# Designing an antibody against a bacterial DUF503 domain-containing protein

The target was a bacterial DUF503 domain-containing protein: MRVNCSGNPGVKNKKRKIENRMLLGICTINLYFPDSHSLKDKRSIIKSIKLRIRNNFNVSVSEINNYDLWKNTTLGIACIGNEKRYLNGVLNEVIKFIENQNKLQVINFKTTIL

The starting antibody Fv, numbered sequentially along each chain, was: VH: QVQLQESGPGLVKPSETLSLTCTVSGFSISGYFLHWVRQAPGKGLEWLGVILDAENTYYNTPFTSRLTISVDTSKNQFSLKLSSVTAADTAVYYCARAKSTYLDHWGQGTLVTVSS VL: EIVLTQSPDFQSVTPKEKVTITCRASQSDELPIHWYQQKPDQSPKLLIKHTTELMSGIPSRFSGSGSGTDFTLTINSLEAEDAATYYCQQRDGFLMTFGQGTKLEIK

Predicted complex (target, then binder):
């Protein structure tokens, strides 16, 4: 009675291992614009930098604070992956890229992997 | 070629004001954070302060009452004044620049001795 | 206020040996560390930025690592010209802090 259907070995042999790891790398970076003399000057620089970041890296980038200051802004940068080493590598390269841009200086930054 | 050079008196009397100028070439000072760092003989590096522009300076806490950092963009120079000096202020003084959180170029340094 | 504490203060080393210098931050700040080399009677020179990135022209025997509060500068095979004092540095906002220094001498 229980010899046939109840213990189908073929079904038990299927492997159901799914790895659903998702890590979020975030970087908050504060920038200074020494030659900015208006919000228009700052916005032009920020627009250009955001575009270059998006064109060179697979990351999300947005201005997240200090919109109304002439000489300062805060950018948020985020990327998704499954390894901390990879995410830190990507964010470090984005930081280096920003440091090499004209018309800005880096005040500080903070990187967190969630 | 990026260069920074400190200049000023090598001897200052106690209670007087130490005054130094950093003259730069190969870059415009308006594009960089501009720092002063000192090193007492046989001792480590001590950060003094930074100037971002004519209106924005930040000083290391022990120096907030005595230190003034200023900039003259027309001369491509920035300066340090340290008031009420004592023998403890005897040190090699360095100017340095930063585009980010590290100092990528330093001056040669100038020794300032505080002595009667 | 963050204090950077280096270890050791002084080390006498034989050429070709591996040297490890540590820098400990007084609290976890998730800030990068930078390393400077200062040879006798010279200005400091930036050696490593952002914890791990060698500056151009720095020999590959130098490396940096660490995170959180604990950071390390390693010289894989010491050369005679590496005799110097080494400083770690962080910047929190506009406030900059140096470690007290580690002096390396050649035996």
């Amino acid at each position: 009675m229980r010899v046939n259907c109840s213990g189908n070995p073929g079904v038990k042999n299927k492997k159901r291992k799914i790895e659903n790891r998702m890590l979020l790398g975030i970087c908050t970076i504060n920038l200074y614009f020494p030659d900015s003399h208006s919000l228009k000057d700052k916005r032009s620089i920020i627009k250009s930098i955001k575009l270059r970041i998006r064109n060179n890296f697979n990351v999300s980038v947005s201005e997240i604070n200090n919109y109304d200051l002439w000489k300062n802004t805060t950018l948020g940068i985020a990327c998704i992956g499954n390894e901390k080493r990879y995410l830190n590598g990507v964010l470090n390269e984005v930081i280096k890229f920003i440091e090499n841009q004209n018309k800005l200086q880096v005040i500080n930054f903070k990187t967190t992997i969630l | 070629q990026v260069q920074l050079q400190e200049s000023g008196p090598g001897l200052v009397k106690p209670s007087e004001t130490l005054s130094l100028t950093c003259t730069v070439s190969g870059f415009s000072i308006s594009g960089y954070f501009l720092h002063w760092v000192r090193q007492a003989p046989g001792k480590g590096l001590e950060w003094l302060g930074v100037i971002l522009d004519a209106e924005n300076t930040y000083y290391n806490t022990p120096f907030t009452s005595r230190l003034t950092i200023s900039v003259d963009t027309s001369k491509n120079q920035f300066s340090l004044k340290l008031s009420s000096v004592t023998a403890a202020d005897t040190a090699v003084y360095y100017c340095a620049r930063a585009k980010s959180t590290y100092l990528d170029h330093w001056g040669q340094g100038t020794l300032v001795t505080v002595s009667s | 206020e963050i204090v950077l504490t280096q270890s050791p203060d002084f080390q006498s080393v034989t050429p070709k040996e591996k040297v490890t210098i540590t820098c400990r931050a007084s609290q976890s700040d998730e800030l990068p560390i930078h390393w400077y080399q200062q040879k006798p009677d010279q200005s400091p020179k930036l050696l490593i930025k952002h914890t791990t990135e060698l500056m151009s022209g720095i020999p590959s025997r130098f490396s940096g690592s660490g995170s959180g509060t604990d950071f390390t500068l390693t010289i894989n095979s010491l050369e005679a010209e590496d005799a110097a004092t080494y400083y770690c540095q962080q910047r929190d906002g506009f406030l900059m802090t140096f470690g007290q220094g580690t002096k390396l001498e050649i035996k």

All structures and outcomes were computed rather than measured, with binding predicted from a model's assessment of the interface.

## The light chain and target F109

Trial 1 combined VL L31->Q and VL E53->D. The leucine had grazed target F109, and the glutamate had formed a salt bridge with target K96. Predicted affinity was higher, and this design became the reference, the running best on which later trials were built. The glutamine hydrogen-bonded to the F109 backbone, while the aspartate only brushed K96. The new bond plausibly helped, though neither change was tested alone.

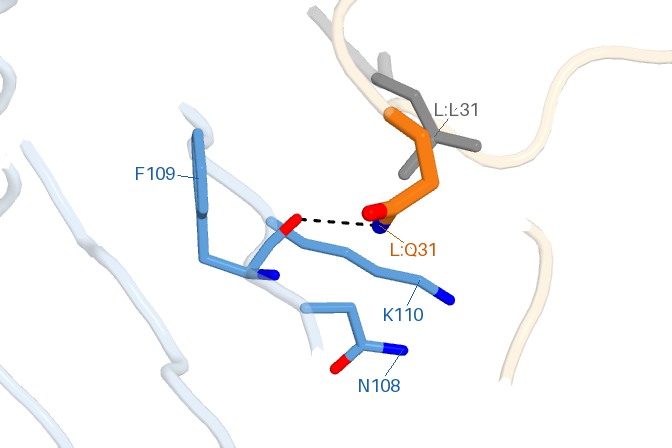
VL L31->Q near target N108, F109 and K110, with the old side chain gray, the new one orange and target residues blue. Here and below, any dashes link polar atoms that lie close in one sampled model; the discussion ignores those that don't recur across predictions.

## Around target Y32 and Q105

Trial 2 made VH L52->R in CDR-H2, where leucine had rested against target Y32. Computed binding went down. Arginine kept that contact, but VH F33 lost contacts with target Q105 and V106, and VH D53 lost a salt bridge to target K71. The long, charged side chain may have unsettled its neighbours.

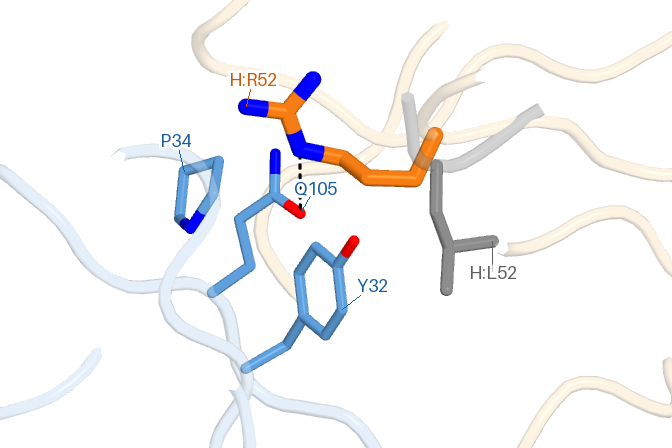
VH L52->R near target Y32, P34 and Q105.

Trial 3 paired VH Y32->T, at a residue skimming target Q105, with VL Q31->L, at the residue bonded to target F109. The predicted effect was negative. Threonine still skimmed Q105, and leucine lay against target K110. Leucine's side chain cannot hydrogen-bond, so the missing backbone bond was a likely contributor.

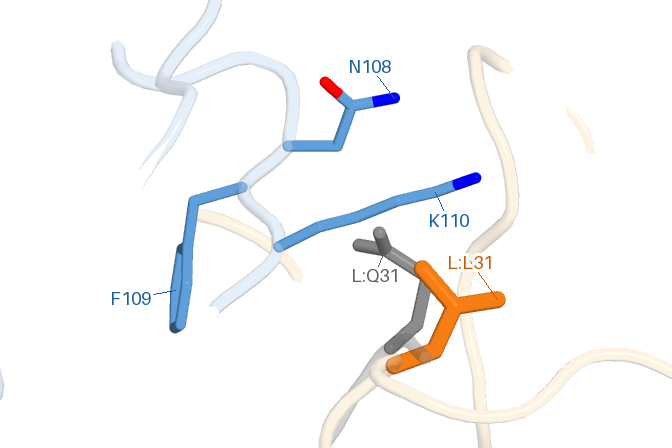
VL Q31->L near target N108, F109 and K110.

## CDR-H3 and target E99

Trial 4 brought together VH S30->I, VH S100->Y and VL Q31->L. VH S30 had lightly touched target P34 and Q105, VH S100 had hydrogen-bonded to target E99, and VL Q31 to target F109. By the model, the variant was far less likely to bind. It could not be placed reliably, so crowding by the bulky tyrosine was only one possible explanation.

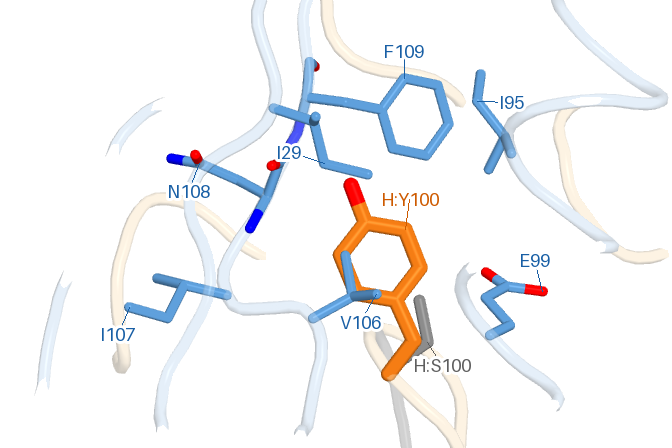
VH S100->Y laid onto the reference pose, with target residues including I95, E99, V106 and F109.

Trial 5 tested VH Y32->S, VH S100->T and VH Y102->W. The first position had grazed target Q105, and the other two had packed against and hydrogen-bonded to target E99. Predicted affinity was lower. Serine made no steady contact, threonine kept its bond and reached target V106, and tryptophan retained only packing. Losing the tyrosine's bond to E99 may have mattered, but several other contacts also changed.

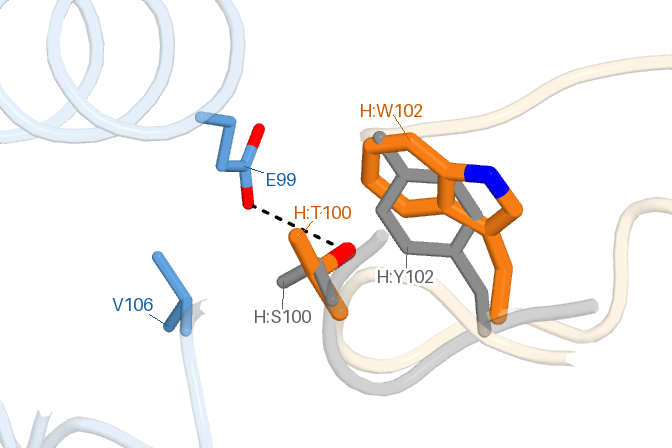
VH S100->T and VH Y102->W near target E99 and V106.

## Along the target strand from Q105 to F109

Trial 6 introduced VL R91->H in CDR-L3, where arginine had made glancing contact with target V106 and I107. Computed binding went up, and the change entered the reference. Histidine settled against target N108, while VH L52 reached target I107 and VH K99 bonded to the target E99 backbone. The compact ring probably fitted the strand better, although some polar contacts elsewhere disappeared.

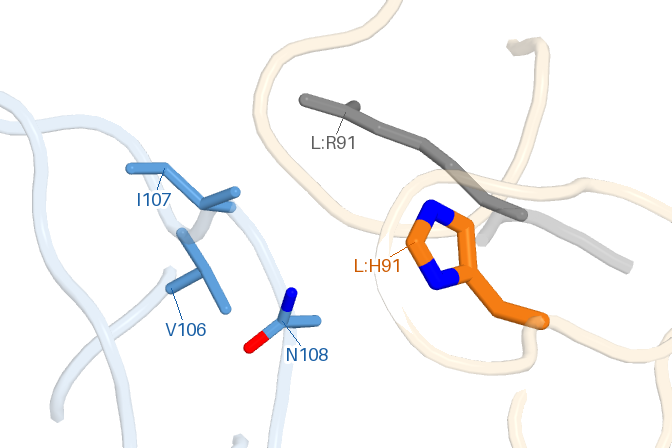
VL R91->H near target V106, I107 and N108.

In trial 7, VH L52->P replaced a leucine that now touched both target Y32 and I107. The model found this variant less likely to bind. Proline kept only Y32, the pose shifted, and VH F33 also lost I107. Proline's short reach and constrained backbone may have suited the loop poorly.

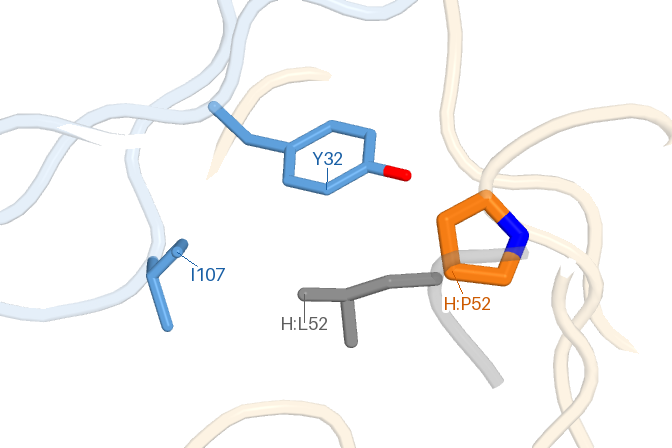
VH L52->P near target Y32 and I107.

Trial 8 made VH T101->N, where threonine had leaned on target F109. The predicted effect was strongly negative. Asparagine only skimmed target V106 through F109, and CDR-H2 lost some packing. An aromatic ring probably offered a better surface for threonine's methyl group than for a polar amide.

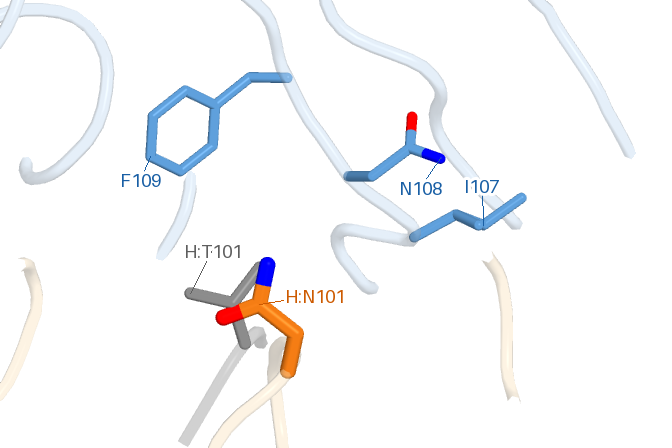
VH T101->N near target I107, N108 and F109.

Trial 9 combined VH F33->S, VH S100->R and VH Y102->R. The phenylalanine had covered target Y32, Q105, V106 and I107, while the other two had bonded to target E99. Computed binding went down sharply. No dependable pose emerged, so contacts could not explain the result. Two positive charges at positions facing a glutamate did not rescue this combination.

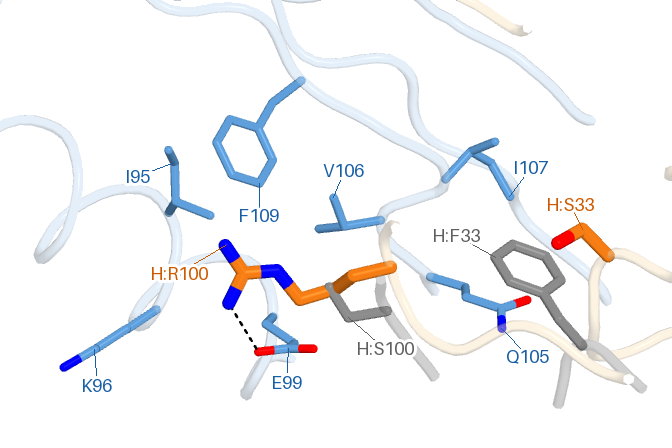
VH S100->R and VH F33->S laid onto the reference pose, with target residues including E99, Q105, V106 and I107.

Trial 10 joined VH Y32->T, at the fringe of target Q105, with VH T101->L, at the contact with target F109. Predicted affinity was about the same, and the reference stayed. The new threonine still grazed Q105, and leucine packed against target N108 and F109, but VH F33 lost much of its packing. Position 101 seemed to tolerate a nonpolar side chain, with gains and losses perhaps cancelling.

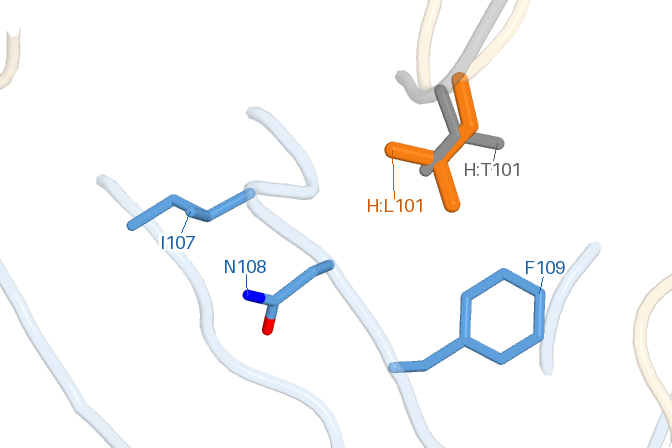
VH T101->L near target I107, N108 and F109.

## The heavy-chain loops near target Y32 and D35

Trial 11 made VH G31->K in CDR-H1, where glycine had hydrogen-bonded through its backbone to target Q105. The predicted effect was positive, and lysine joined the reference. It preserved that bond and added a salt bridge to target D35. The gain probably came from reaching a charge that glycine, lacking a side chain, could not.

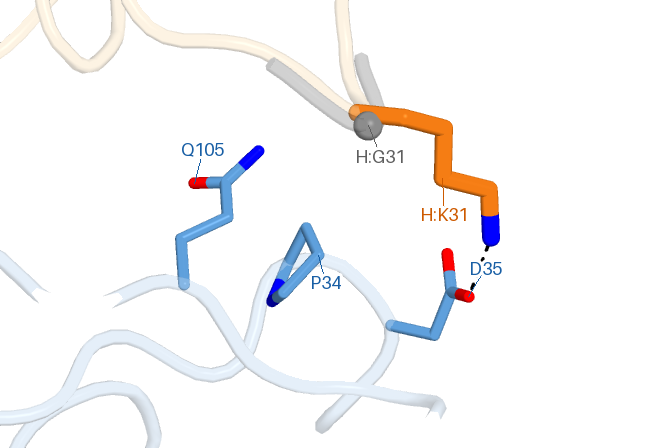
VH G31->K near target P34, D35 and Q105.

In trial 12, VH D53->E lengthened a residue that had both packed against and hydrogen-bonded to target Y32. Computed binding went down. Glutamate kept the bond but lost the packing, suggesting that its extra methylene spoiled a close fit.

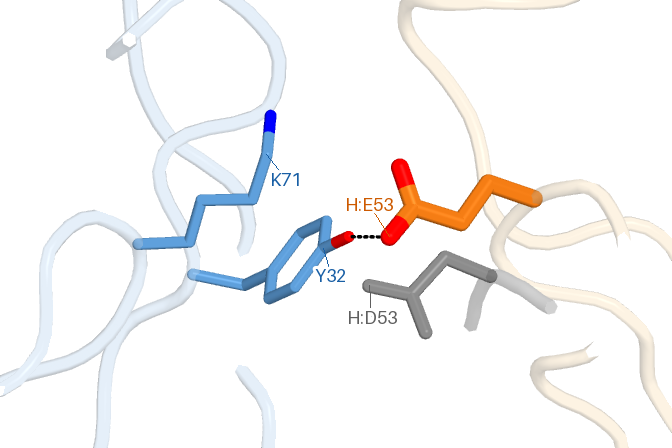
VH D53->E near target Y32 and K71.

Trial 13 paired VH K31->R with VL Q31->Y. Lysine had bridged to target D35, and glutamine had touched target F109 and bonded to its backbone. Predicted affinity was lower. Arginine kept the bridge and added a bond to the target N102 backbone. Tyrosine spread over target N108, F109 and K110 without glutamine's bond, and VH T101 lost F109. Those losses may have outweighed the added contacts.

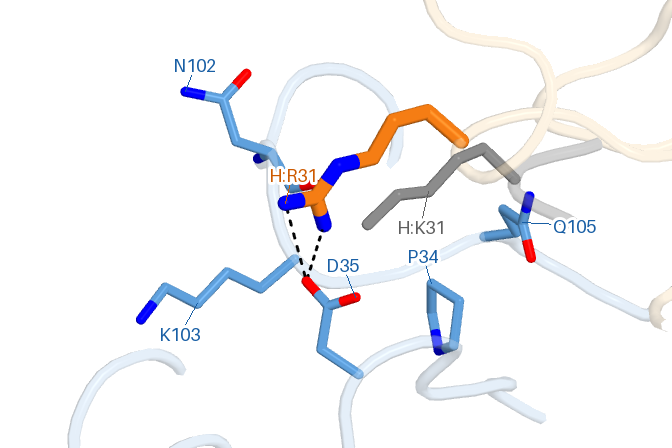
VH K31->R near target P34, D35, N102, K103 and Q105.

Trial 14 combined VH K31->R, VH F33->L and VL F94->H. The lysine had engaged target D35 and Q105, VH F33 had spanned target Y32 and Q105 through I107, and VL F94 had rested on I107. By the model, this design was more likely to bind, and it became the reference. Arginine preserved lysine's contacts, leucine packed only against Q105, and histidine hydrogen-bonded to target N108. VH N56 also gained contacts with target Y32 and N72, and VH S30 bonded to Q105. New polar contacts may have repaid the lost packing, but no single change could be credited.

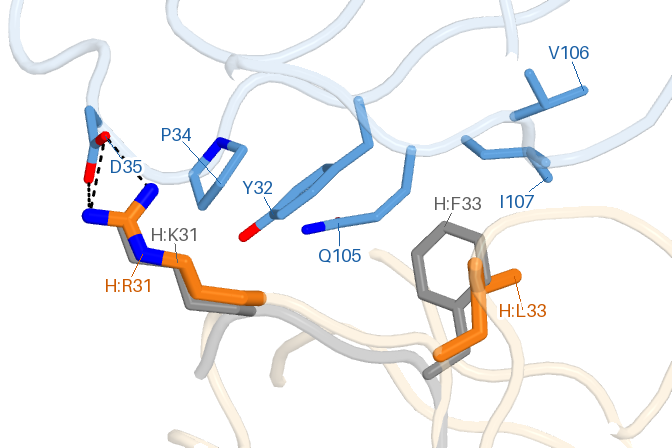
VH F33->L and VH K31->R near target Y32, P34, D35 and Q105 through I107.

## CDR-L3 and target N108

Trial 15 tested VL G93->S, where the glycine backbone had bonded to target N108. Computed binding was essentially unchanged, so the reference kept glycine. Serine made the same backbone bond, and its hydroxyl apparently added little.

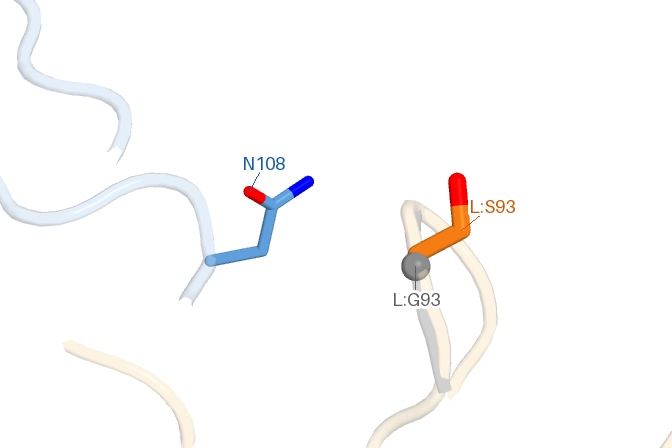
VL G93->S near target N108.

Trial 16 made VL H94->Y, replacing the histidine bonded to target N108. The predicted effect was about neutral, and histidine stayed. Tyrosine lay against target I107 and N108, seemingly trading a hydrogen bond for packing of similar worth.

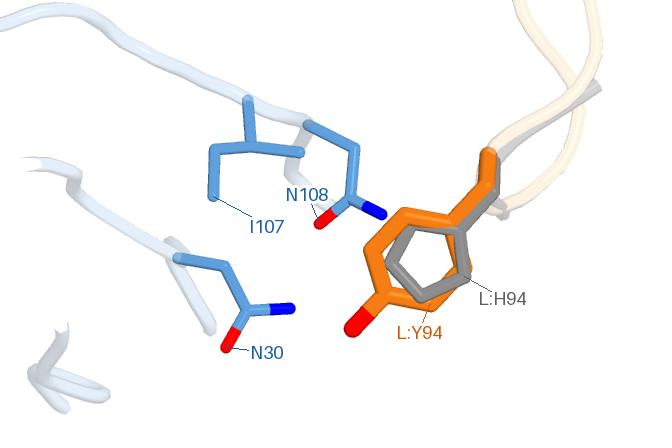
VL H94->Y near target N30, I107 and N108.

## The whole interface

The best design came from trial 14, with a confidently modelled interface and far higher predicted affinity than the start. It carried VH G31->R, VH F33->L, VL L31->Q, VL E53->D, VL R91->H and VL F94->H.

Its sequence was: VH: QVQLQESGPGLVKPSETLSLTCTVSGFSISRYLLHWVRQAPGKGLEWLGVILDAENTYYNTPFTSRLTISVDTSKNQFSLKLSSVTAADTAVYYCARAKSTYLDHWGQGTLVTVSS VL: EIVLTQSPDFQSVTPKEKVTITCRASQSDEQPIHWYQQKPDQSPKLLIKHTTDLMSGIPSRFSGSGSGTDFTLTINSLEAEDAATYYCQQHDGHLMTFGQGTKLEIK

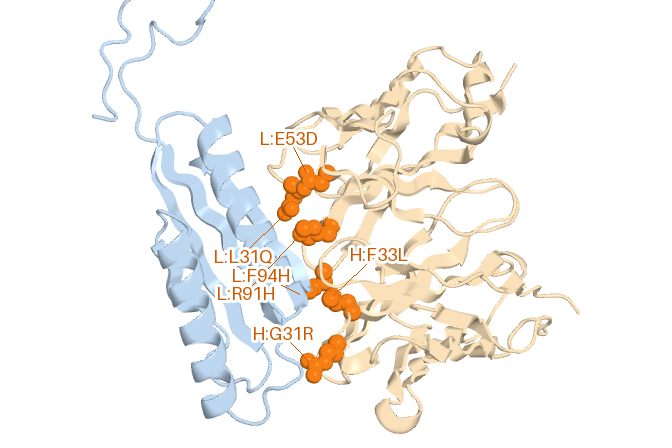
The final complex, with the target pale blue, the binder pale orange and side chains that differ from the start as orange spheres.

The predictions favored a binder that followed the target strand from Q105 to F109 with both hydrogen bonds and packing. That meant glutamine at VL 31 for the backbone bond, histidine at VL 91, histidine or tyrosine at VL 94, and some nonpolar surface at VH 101. On either side, they favored the hydroxyls of VH S100 and VH Y102 at target E99, lysine or arginine at VH 31 for target D35, and VH L52 with the short VH D53 against target Y32.

They disfavored asparagine at VH 101, arginine or proline at VH 52, and glutamate at VH 53. Replacing VL Q31 or enlarging VH S100 also accompanied lower predicted affinity each time, although both were tested only alongside other changes.